# Fitting a nanobody to an ArsR/SmtB family regulator

Target, metalloregulator ArsR/SmtB family transcription factor from Ectobacillus ponti: MAISKERFEEVADQLRVLSHPTRLQIMSLLFQNEKMNVSTIHATLDIPQSTASQHISKLKSAGLVQGTRDGLEILYEVNKENVQELKQAIQKAS

Starting nanobody, the first reference, numbered sequentially: QVQLQESGGGLVQPGGSLRLSCAASGTIDSIDFMGWYRQAPGKERELVASIFLGVVKTYAESVEGRFTISRDNVKNTLYLQMNSLKPEDTAMYYCRDYFSGSWGQGTQVTVSS

Predicted structure:
């Protein structure tokens, strides 16, 4: 199947967002844990909470991470469906 | 449920090259996120390189330009090509599958004249 222009641009943005060491570290934590809030993520990576929030926001805006409200907190997790679709798009373009 | 086996380590002179391999078996998730770590004597295990989805690669600053991570999806094998080796690269090298959190048993790399 051919990739639409819109999907191709989305894939390029997703790859650009993933090409950052801290954002890959966040992805690895979320793969190893089911769900995490920002407090646990920033403490585990030993980075400022505002920095972790900015990276998570970029991952979320790219559709790679999703958040679910749990009381007063947001629990983040990898959007595995979108990551799987990204993998499939990369394989078709290569 | 993923089993990882490293190979390709050894003794090499400074400036030399080695290629490490990590064979993956068992139930492998379709999401490909793997990496290489190393642990020198008396030091903590540190990330050397990672690869996500076969195309997104990151490297530790100390190895960038000298090491190349790659993956063979057909053989389910992760590689680390190590060029221009230095004595400070001496360590036990471990492969990791990020989805399962599994580690291999390690392969020793020794860079000595």
């Amino acid at each position: 199947m051919a990739i639409s222009k819109e999907r191709f641009e989305e894939v390029a943005d997703q790859l650009r967002v993933l090409s950052h060491p801290t954002r890959l570290q966040i992805m690895s934590l979320l793969f190893q844990n089911e769900k995490m809030n920002v407090s646990t993520i920033h403490a585990t990576l030993d980075i400022p909470q505002s920095t972790a929030s900015q990276h998570i926001s970029k991952l979320k805006s790219a559709g790679l991470v999703q958040g679910t409200r749990d009381g007063l907190e947001i629990l983040y997790e990898v959007n595995k469906e979108n990551v799987q679709e990204l993998k499939q798009a990369i394989q078709k373009a290569s | 449920q993923v089993q990882l086996q490293e190979s390709g380590g050894g003794l090499v002179q400074p400036g030399g090259s080695l290629r490490l391999s990590c064979a993956a078996s068992g139930t492998i998730d379709s999401i490909d996120f793997m990496g290489w770590y190393r642990q020198a004597p008396g030091k903590e295990r540190e990330l050397v390189a990672s690869i996500f989805l076969g195309v997104v690669k990151t490297y530790a600053e100390s190895v960038e330009g000298r090491f190349t991570i790659s993956r063979d999806n057909v053989k389910n094998t992760l590689y680390l090509q190590m060029n221009s080796l230095k004595p400070e690269d001496t360590a036990m090298y471990y492969c990791r599958d990020y989805f399962s959190g599994s580690w291999g048993q390690g392969t020793q790399v020794t860079v000595s004249s």

The structures and verdicts below are all computed: each verdict condenses how a predictive model sees the interface, and none is a laboratory measurement.

## CDR1 and the middle of CDR2

What happens when CDR1 residue Ile31 becomes methionine, I31M?

Prediction: I31M comes out behind in the prediction, so the reference stays. Ile31 rests against the target's Val83, but Met31 has no reliably modelled position, so its contacts cannot be read. Both side chains are nonpolar; methionine's greater flexibility may make it harder to settle.

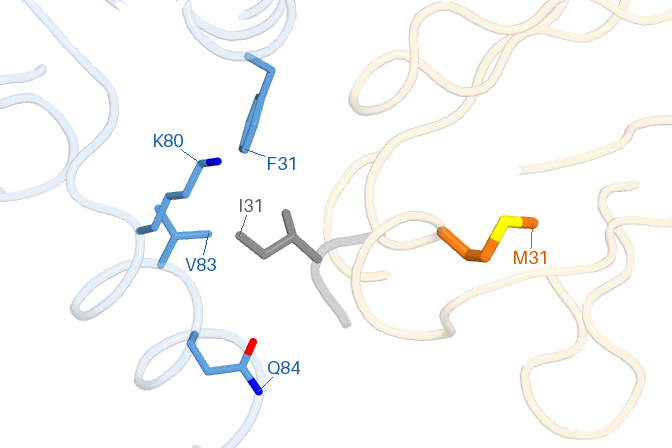
I31M laid onto the earlier design's pose, with target residues Phe31, Lys80, Val83 and Gln84; old side chain gray, new one orange, target residues blue. These views use one predicted model apiece and draw its polar contacts as dashes; the discussion ignores those that don't recur across predictions.

Can CDR2 residue Leu53 give way to an aromatic residue with a hydroxyl, L53Y?

Prediction: the substitution is predicted to bind more weakly, and the reference is unchanged. Leu53 lies on the target's Leu86, Lys87 and Ile90. The model does not place the variant with confidence. Tyrosine is larger and more polar than leucine, which may suit this spot less well.

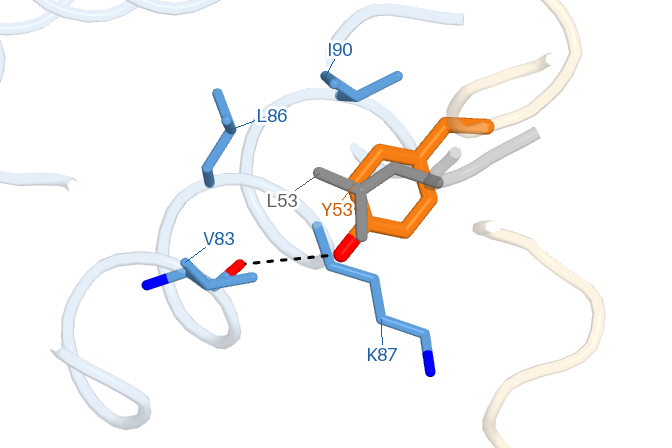
Close-up of L53Y with target residues Val83, Leu86, Lys87 and Ile90.

Does CDR1 position 33 need its ring, or will a flexible nonpolar chain do, as in F33M?

Prediction: F33M underperforms in silico and is not carried forward. Phe33 covers the target's Leu24, Met27, Ser28 and Phe31. With methionine, no trustworthy placement emerges. Loss of the aromatic ring is a plausible reason, since the nonpolar character remains.

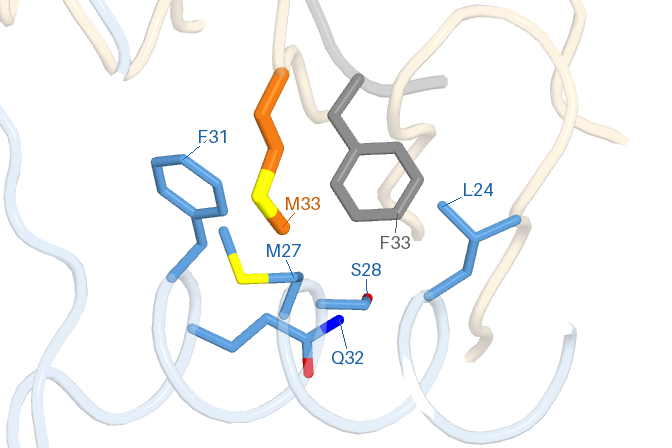
Close-up of F33M with target residues Leu24, Met27, Ser28, Phe31 and Gln32.

## CDR3 and the far end of CDR2

What if CDR3 residue Phe99 shrinks to a small, polar threonine, F99T?

Prediction: F99T comes out ahead in the prediction and becomes the new reference. Phe99 sits against the target's Phe31 and Lys80, while Thr99 only grazes Phe31. The contacts shrink as the verdict improves, so they do not explain the gain.

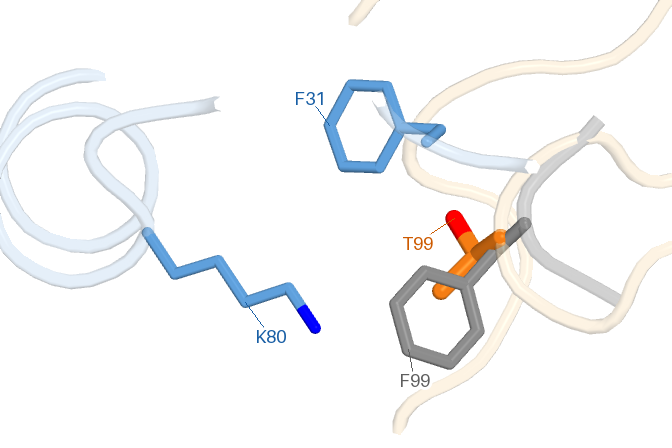
Close-up of F99T with target residues Phe31 and Lys80.

How does CDR2 position 58 respond when threonine's hydroxyl is exchanged for a methyl, T58V?

Prediction: predicted affinity increases, and this variant becomes the reference, now carrying F99T/T58V. Thr58 touches only the target's Leu24; Val58 meets Ser19, His20, Pro21 and Leu24. Elsewhere, the backbone of binder Tyr98 gains a hydrogen bond to target Gln32. Valine's nonpolar surface probably suits Pro21 and Leu24 better.

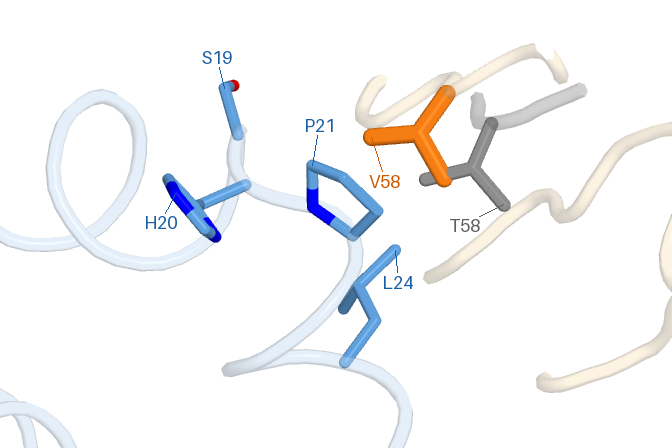
Close-up of T58V with target residues Ser19, His20, Pro21 and Leu24.

## Positions 33, 56 and 99

Would a smaller nonpolar side chain without a ring serve at CDR1 position 33, F33L?

Prediction: F33L is predicted to be strongly damaging, and the reference holds. Phe33 spans the target's Leu24, Met27, Ser28 and Phe31. Leu33 keeps Leu24 and Ser28 but loses Met27 and Phe31, probably because it is smaller and has no ring.

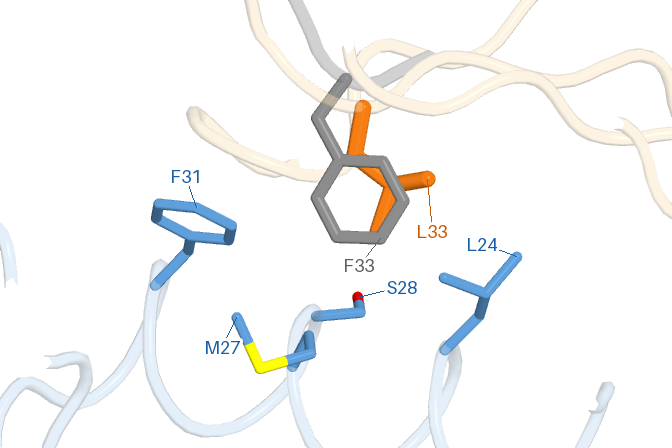
Close-up of F33L with target residues Leu24, Met27, Ser28 and Phe31.

Is there room for one more carbon at CDR2 position 56, V56L?

Prediction: V56L falls far behind in the prediction and is set aside. Val56 touches the target's Leu18 and Ser19; Leu56 keeps only Leu18. The pose also shifts: binder Phe33 leaves Leu24, Met27 and Ser28 for Val83, while Tyr98 gains Phe31. The extra bulk may not fit the original arrangement.

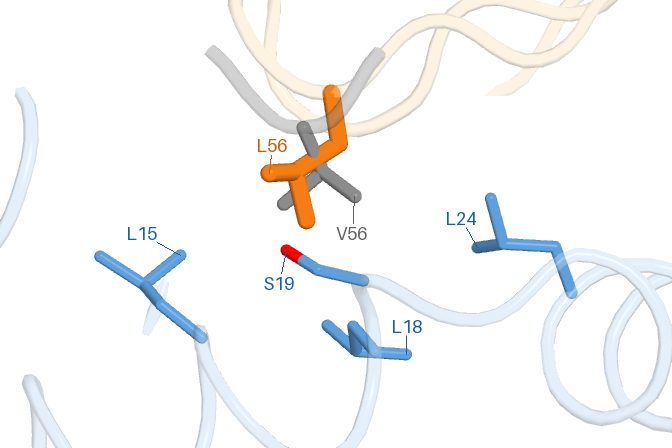
Close-up of V56L with target residues Leu15, Leu18, Ser19 and Leu24.

With threonine now at CDR3 position 99, what does a nonpolar side chain of similar size do, T99V?

Prediction: T99V is predicted to be tolerated, roughly level with the reference, which is kept. Thr99 lightly touches the target's Phe31 and Gln32, whereas Val99 rests firmly on Phe31. Meanwhile, binder Asp32 loses its salt bridge with target Lys87. The nonpolar gain and the lost charge pairing may offset each other.

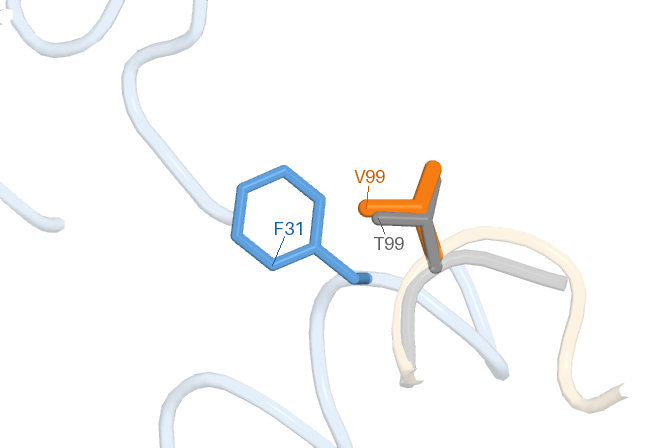
Close-up of T99V with target residue Phe31.

## The center of CDR2

Can CDR2 position 52 take the largest aromatic side chain, F52W?

Prediction: F52W is predicted to bind more weakly, leaving the reference in place. Trp52 retains Phe52's contacts with the target's Leu18, Leu24, Met27 and Phe31. The change appears next door: binder Phe33 gives up Leu24, Met27 and Ser28 and moves to Val83. Tryptophan's larger ring system may crowd its neighbor.

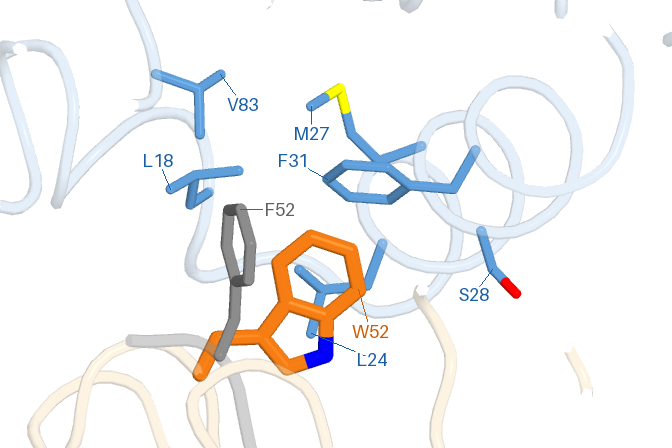
Close-up of F52W with target residues Leu18, Leu24, Met27, Ser28, Phe31 and Val83.

What about going the other way, to a small nonpolar residue, F52V?

Prediction: this substitution underperforms in silico and is not adopted. Of the target's Leu18, Leu24, Met27 and Phe31, Val52 retains only Leu24, as might be expected of a smaller side chain. Phe33 again trades Leu24, Met27 and Ser28 for Val83. A new hydrogen bond from Tyr98's backbone to target Ser28 does not rescue the verdict.

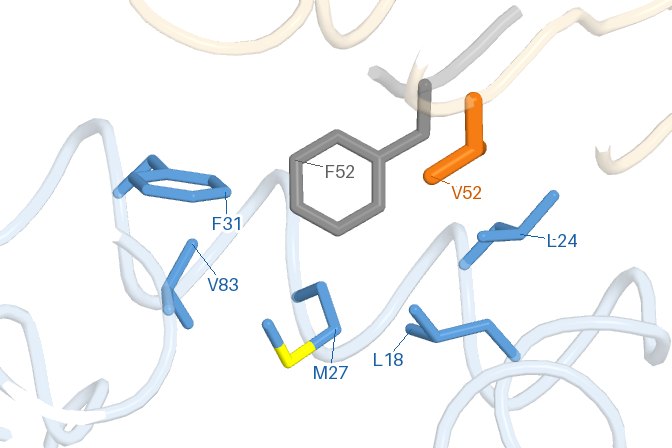
Close-up of F52V with target residues Leu18, Leu24, Met27, Phe31 and Val83.

Suppose the ring stays but gains a hydroxyl, F52Y?

Prediction: predicted affinity decreases sharply, and the reference remains. Tyr52's side chain forms a hydrogen bond to the backbone of target Leu24 and still touches Leu24 and Met27, but loses Leu18 and Phe31. Binder Phe33 also loses Leu24, Met27 and Ser28. The added polar group seems a poor exchange for this nonpolar contact.

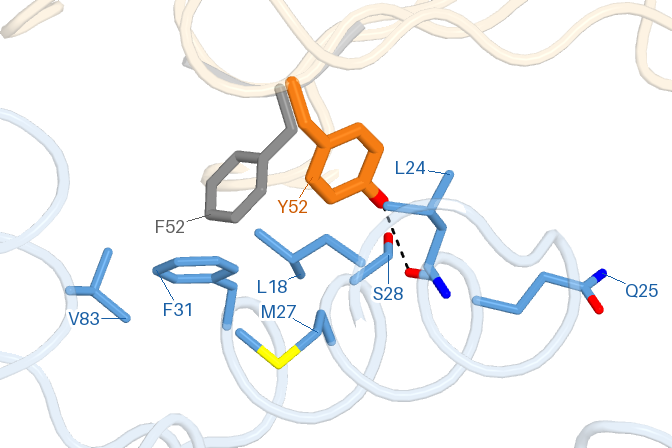
Close-up of F52Y with target residues Leu18, Leu24, Gln25, Met27, Ser28, Phe31 and Val83.

How does L53Y fare in the reference that carries F99T/T58V?

Prediction: L53Y comes out far behind, so nothing is carried forward. Leu53 holds the target's Leu86, Lys87 and Ile90; Tyr53 instead meets Val83 and Lys87. Binder Phe52 loses Phe31, although Tyr98's backbone gains a hydrogen bond to Ser28. Tyrosine's size and polarity may again be the difficulty.

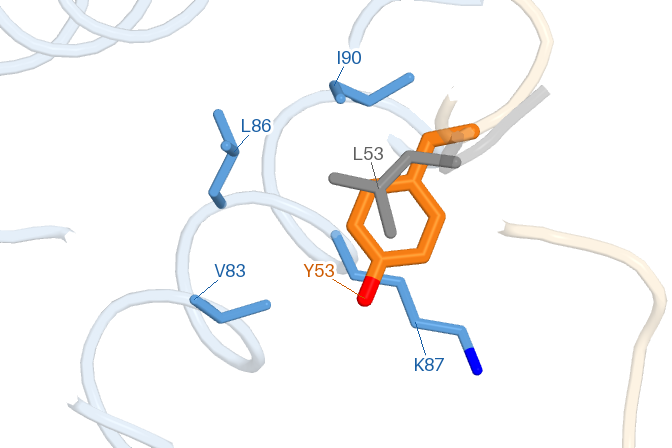
Close-up of L53Y with target residues Val83, Leu86, Lys87 and Ile90.

What does position 52 contribute if its side chain is removed altogether, F52G?

Prediction: F52G is predicted to be severely damaging, and the reference stands. Gly52 has only a faint contact with target Leu24. Other binder residues lose ground too: Leu53 leaves Ile90, Val58 leaves Leu24 and Tyr98 leaves Ser28. Leu47 gains Pro21. Glycine has no side chain with which to cover the nonpolar patch.

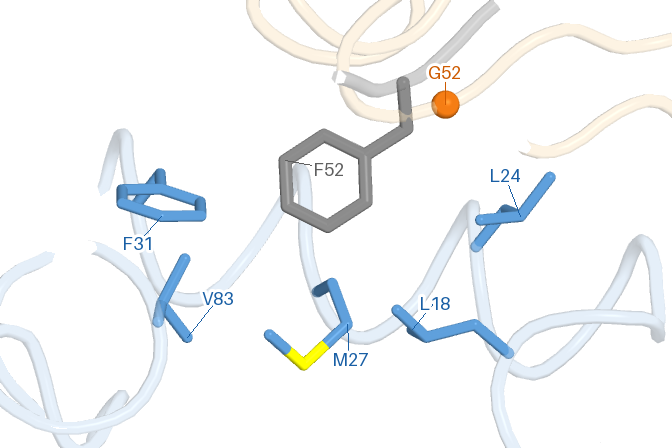
Close-up of F52G with target residues Leu18, Leu24, Met27, Phe31 and Val83.

Does position 53 accept a ring without the hydroxyl, L53F?

Prediction: L53F is predicted to bind much more weakly, and the reference is retained. Leu53's contacts with the target's Leu86, Lys87 and Ile90 have no readable replacement, because the model gives no dependable placement. Phenylalanine is nonpolar, so polarity alone cannot account for the trouble here; the bulk of a ring may matter.

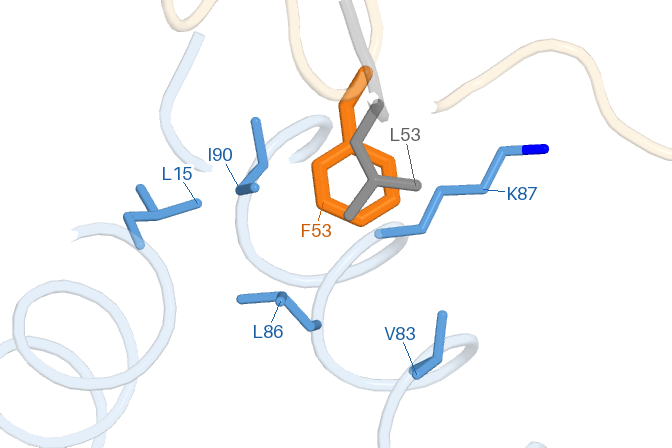
Close-up of L53F with target residues Leu15, Val83, Leu86, Lys87 and Ile90.

## Around CDR3, CDR1 and position 53

Is the large ring at CDR3 position 98 needed, or will threonine do, Y98T?

Prediction: Y98T finishes about even with the reference, which does not change. Thr98 still touches target Ser28, but the backbone hydrogen bond to Gln32 disappears, as does the salt bridge between binder Asp32 and target Lys87. The similar verdict suggests that the ring is not essential.

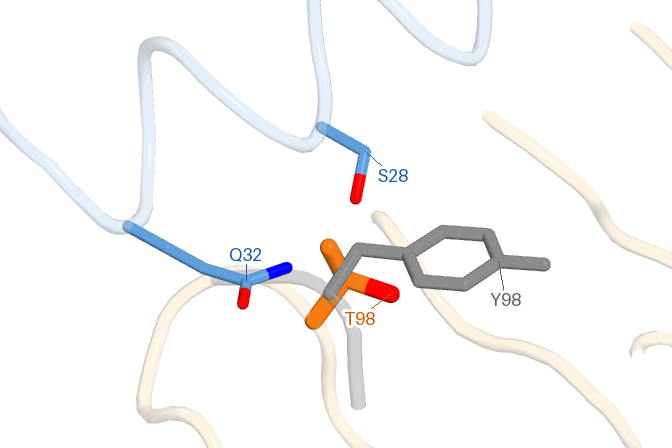
Close-up of Y98T with target residues Ser28 and Gln32.

And if the same tyrosine becomes a small, negatively charged residue, Y98D?

Prediction: Y98D outperforms the reference in silico and replaces it, giving F99T/T58V/Y98D. Tyr98 touches target Ser28 and makes a backbone hydrogen bond to Gln32; Asp98 makes a backbone hydrogen bond to Ser28 instead. No contact shown involves the acidic group, so the benefit of the charge remains unexplained.

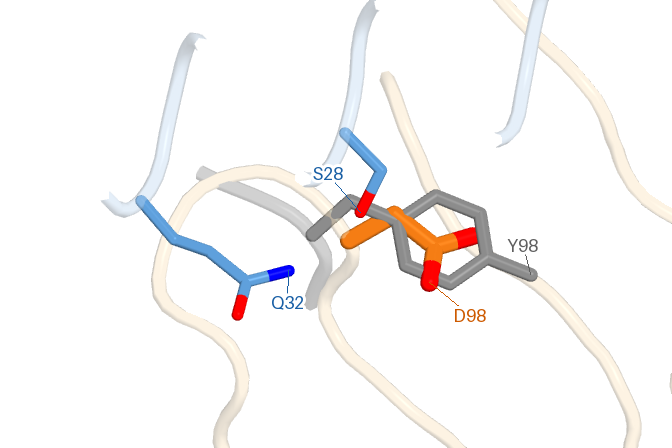
Close-up of Y98D with target residues Ser28 and Gln32.

Can a smaller, more polar ring stand in at CDR1 position 33, F33H?

Prediction: F33H is predicted to be highly damaging, and the reference is kept. His33 retains the target's Leu24 and Ser28 but loses Met27 and Phe31. Histidine has an aromatic ring, so a ring alone is evidently not enough; its polarity is a likely drawback beside nonpolar residues.

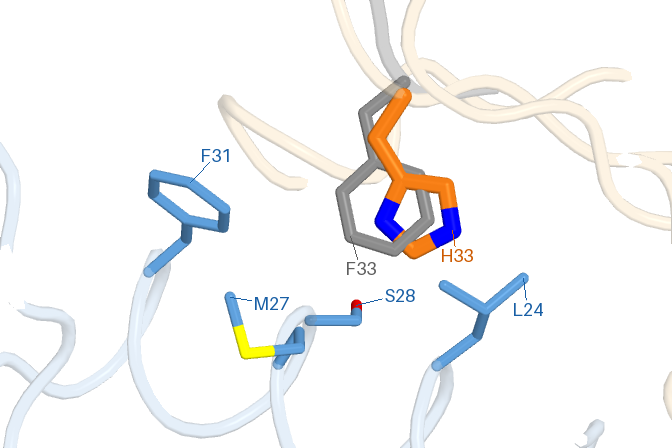
Close-up of F33H with target residues Leu24, Met27, Ser28 and Phe31.

What follows when CDR3 residue Arg96 is exchanged for a bulky aromatic, R96W?

Prediction: R96W lands far behind, leaving the reference as it was. Arg96 makes a hydrogen bond to target Gln32. Trp96 cannot be placed reliably, so its contacts are unknown. Losing a charged side chain well equipped for hydrogen bonding may be the cost.

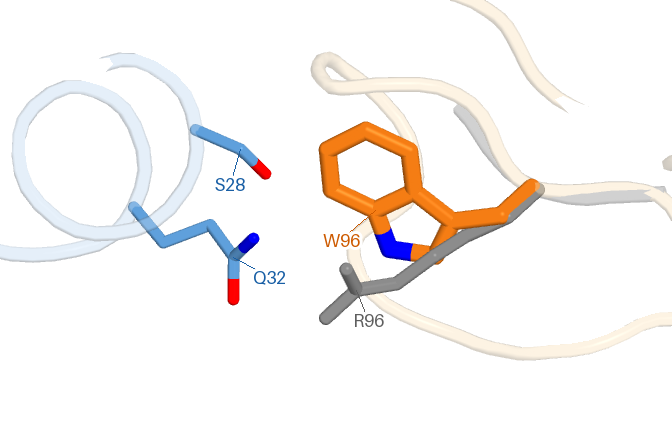
R96W laid onto the earlier design's pose, with target residues Ser28 and Gln32.

How does CDR2 position 53 handle a rigid, compact residue, L53P?

Prediction: predicted affinity drops steeply, and the reference survives. Pro53 touches the target's Leu15, Leu18 and Ile90, losing Leu86 and Lys87. The entire pose differs, so this is more than a local exchange. Proline's restriction of the backbone may contribute.

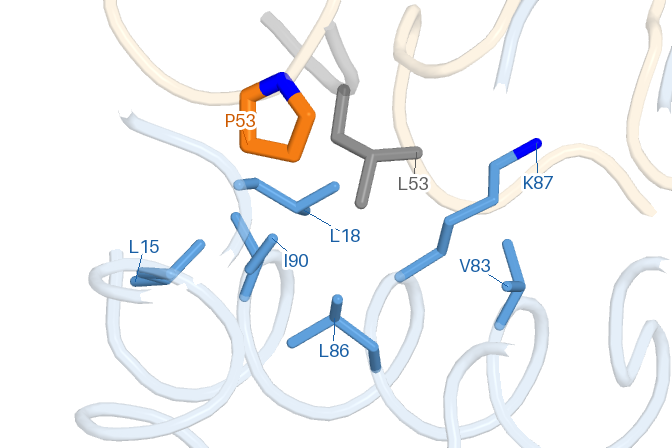
Close-up of L53P with target residues Leu15, Leu18, Val83, Leu86, Lys87 and Ile90.

## The assembled interface

The overall best is the last reference, F99T/T58V/Y98D, predicted to bind far more tightly than the starting nanobody: QVQLQESGGGLVQPGGSLRLSCAASGTIDSIDFMGWYRQAPGKERELVASIFLGVVKVYAESVEGRFTISRDNVKNTLYLQMNSLKPEDTAMYYCRDDTSGSWGQGTQVTVSS

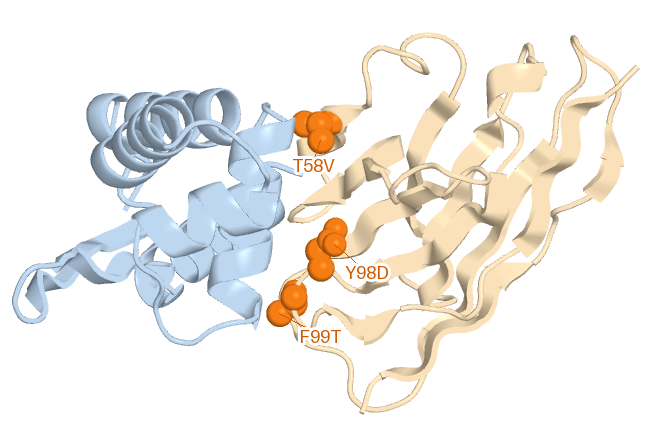
The whole final complex, target pale blue and binder pale orange, with the side chains that differ from the start as orange spheres.

## What this target wants from a binder

The predictions favor a nonpolar core built from CDR1 and CDR2. Position 33 wants phenylalanine, which covers the target's Leu24, Met27, Ser28 and Phe31; methionine, leucine and histidine all fall short. Position 52 also wants phenylalanine. Larger, smaller and more polar replacements are all predicted to hurt, often while disturbing Phe33.

Position 53 favors leucine against Leu86, Lys87 and Ile90; avoid tyrosine, phenylalanine and proline there. Valine suits position 56, where leucine is predicted to be damaging, and position 58, where it outperforms threonine beside Pro21 and Leu24. At position 31, isoleucine is preferred to methionine, the only alternative tried.

CDR3 asks for something different. Keep Arg96, which can hydrogen-bond to Gln32, rather than tryptophan. Large aromatics are not needed at positions 98 and 99: aspartate is favored at 98, and threonine at 99, with valine about equal. The contacts do not explain either preference fully, so treat these as observations rather than rules. The salt bridge from Asp32 to Lys87 looks dispensable, since two variants that lose it stay about level, though each also changes another residue.

Overall, the predictions favor preserving the fitted nonpolar core and trimming bulk at the tip of CDR3. More contact is not always better, and a substitution can fail through its effect on a neighbor.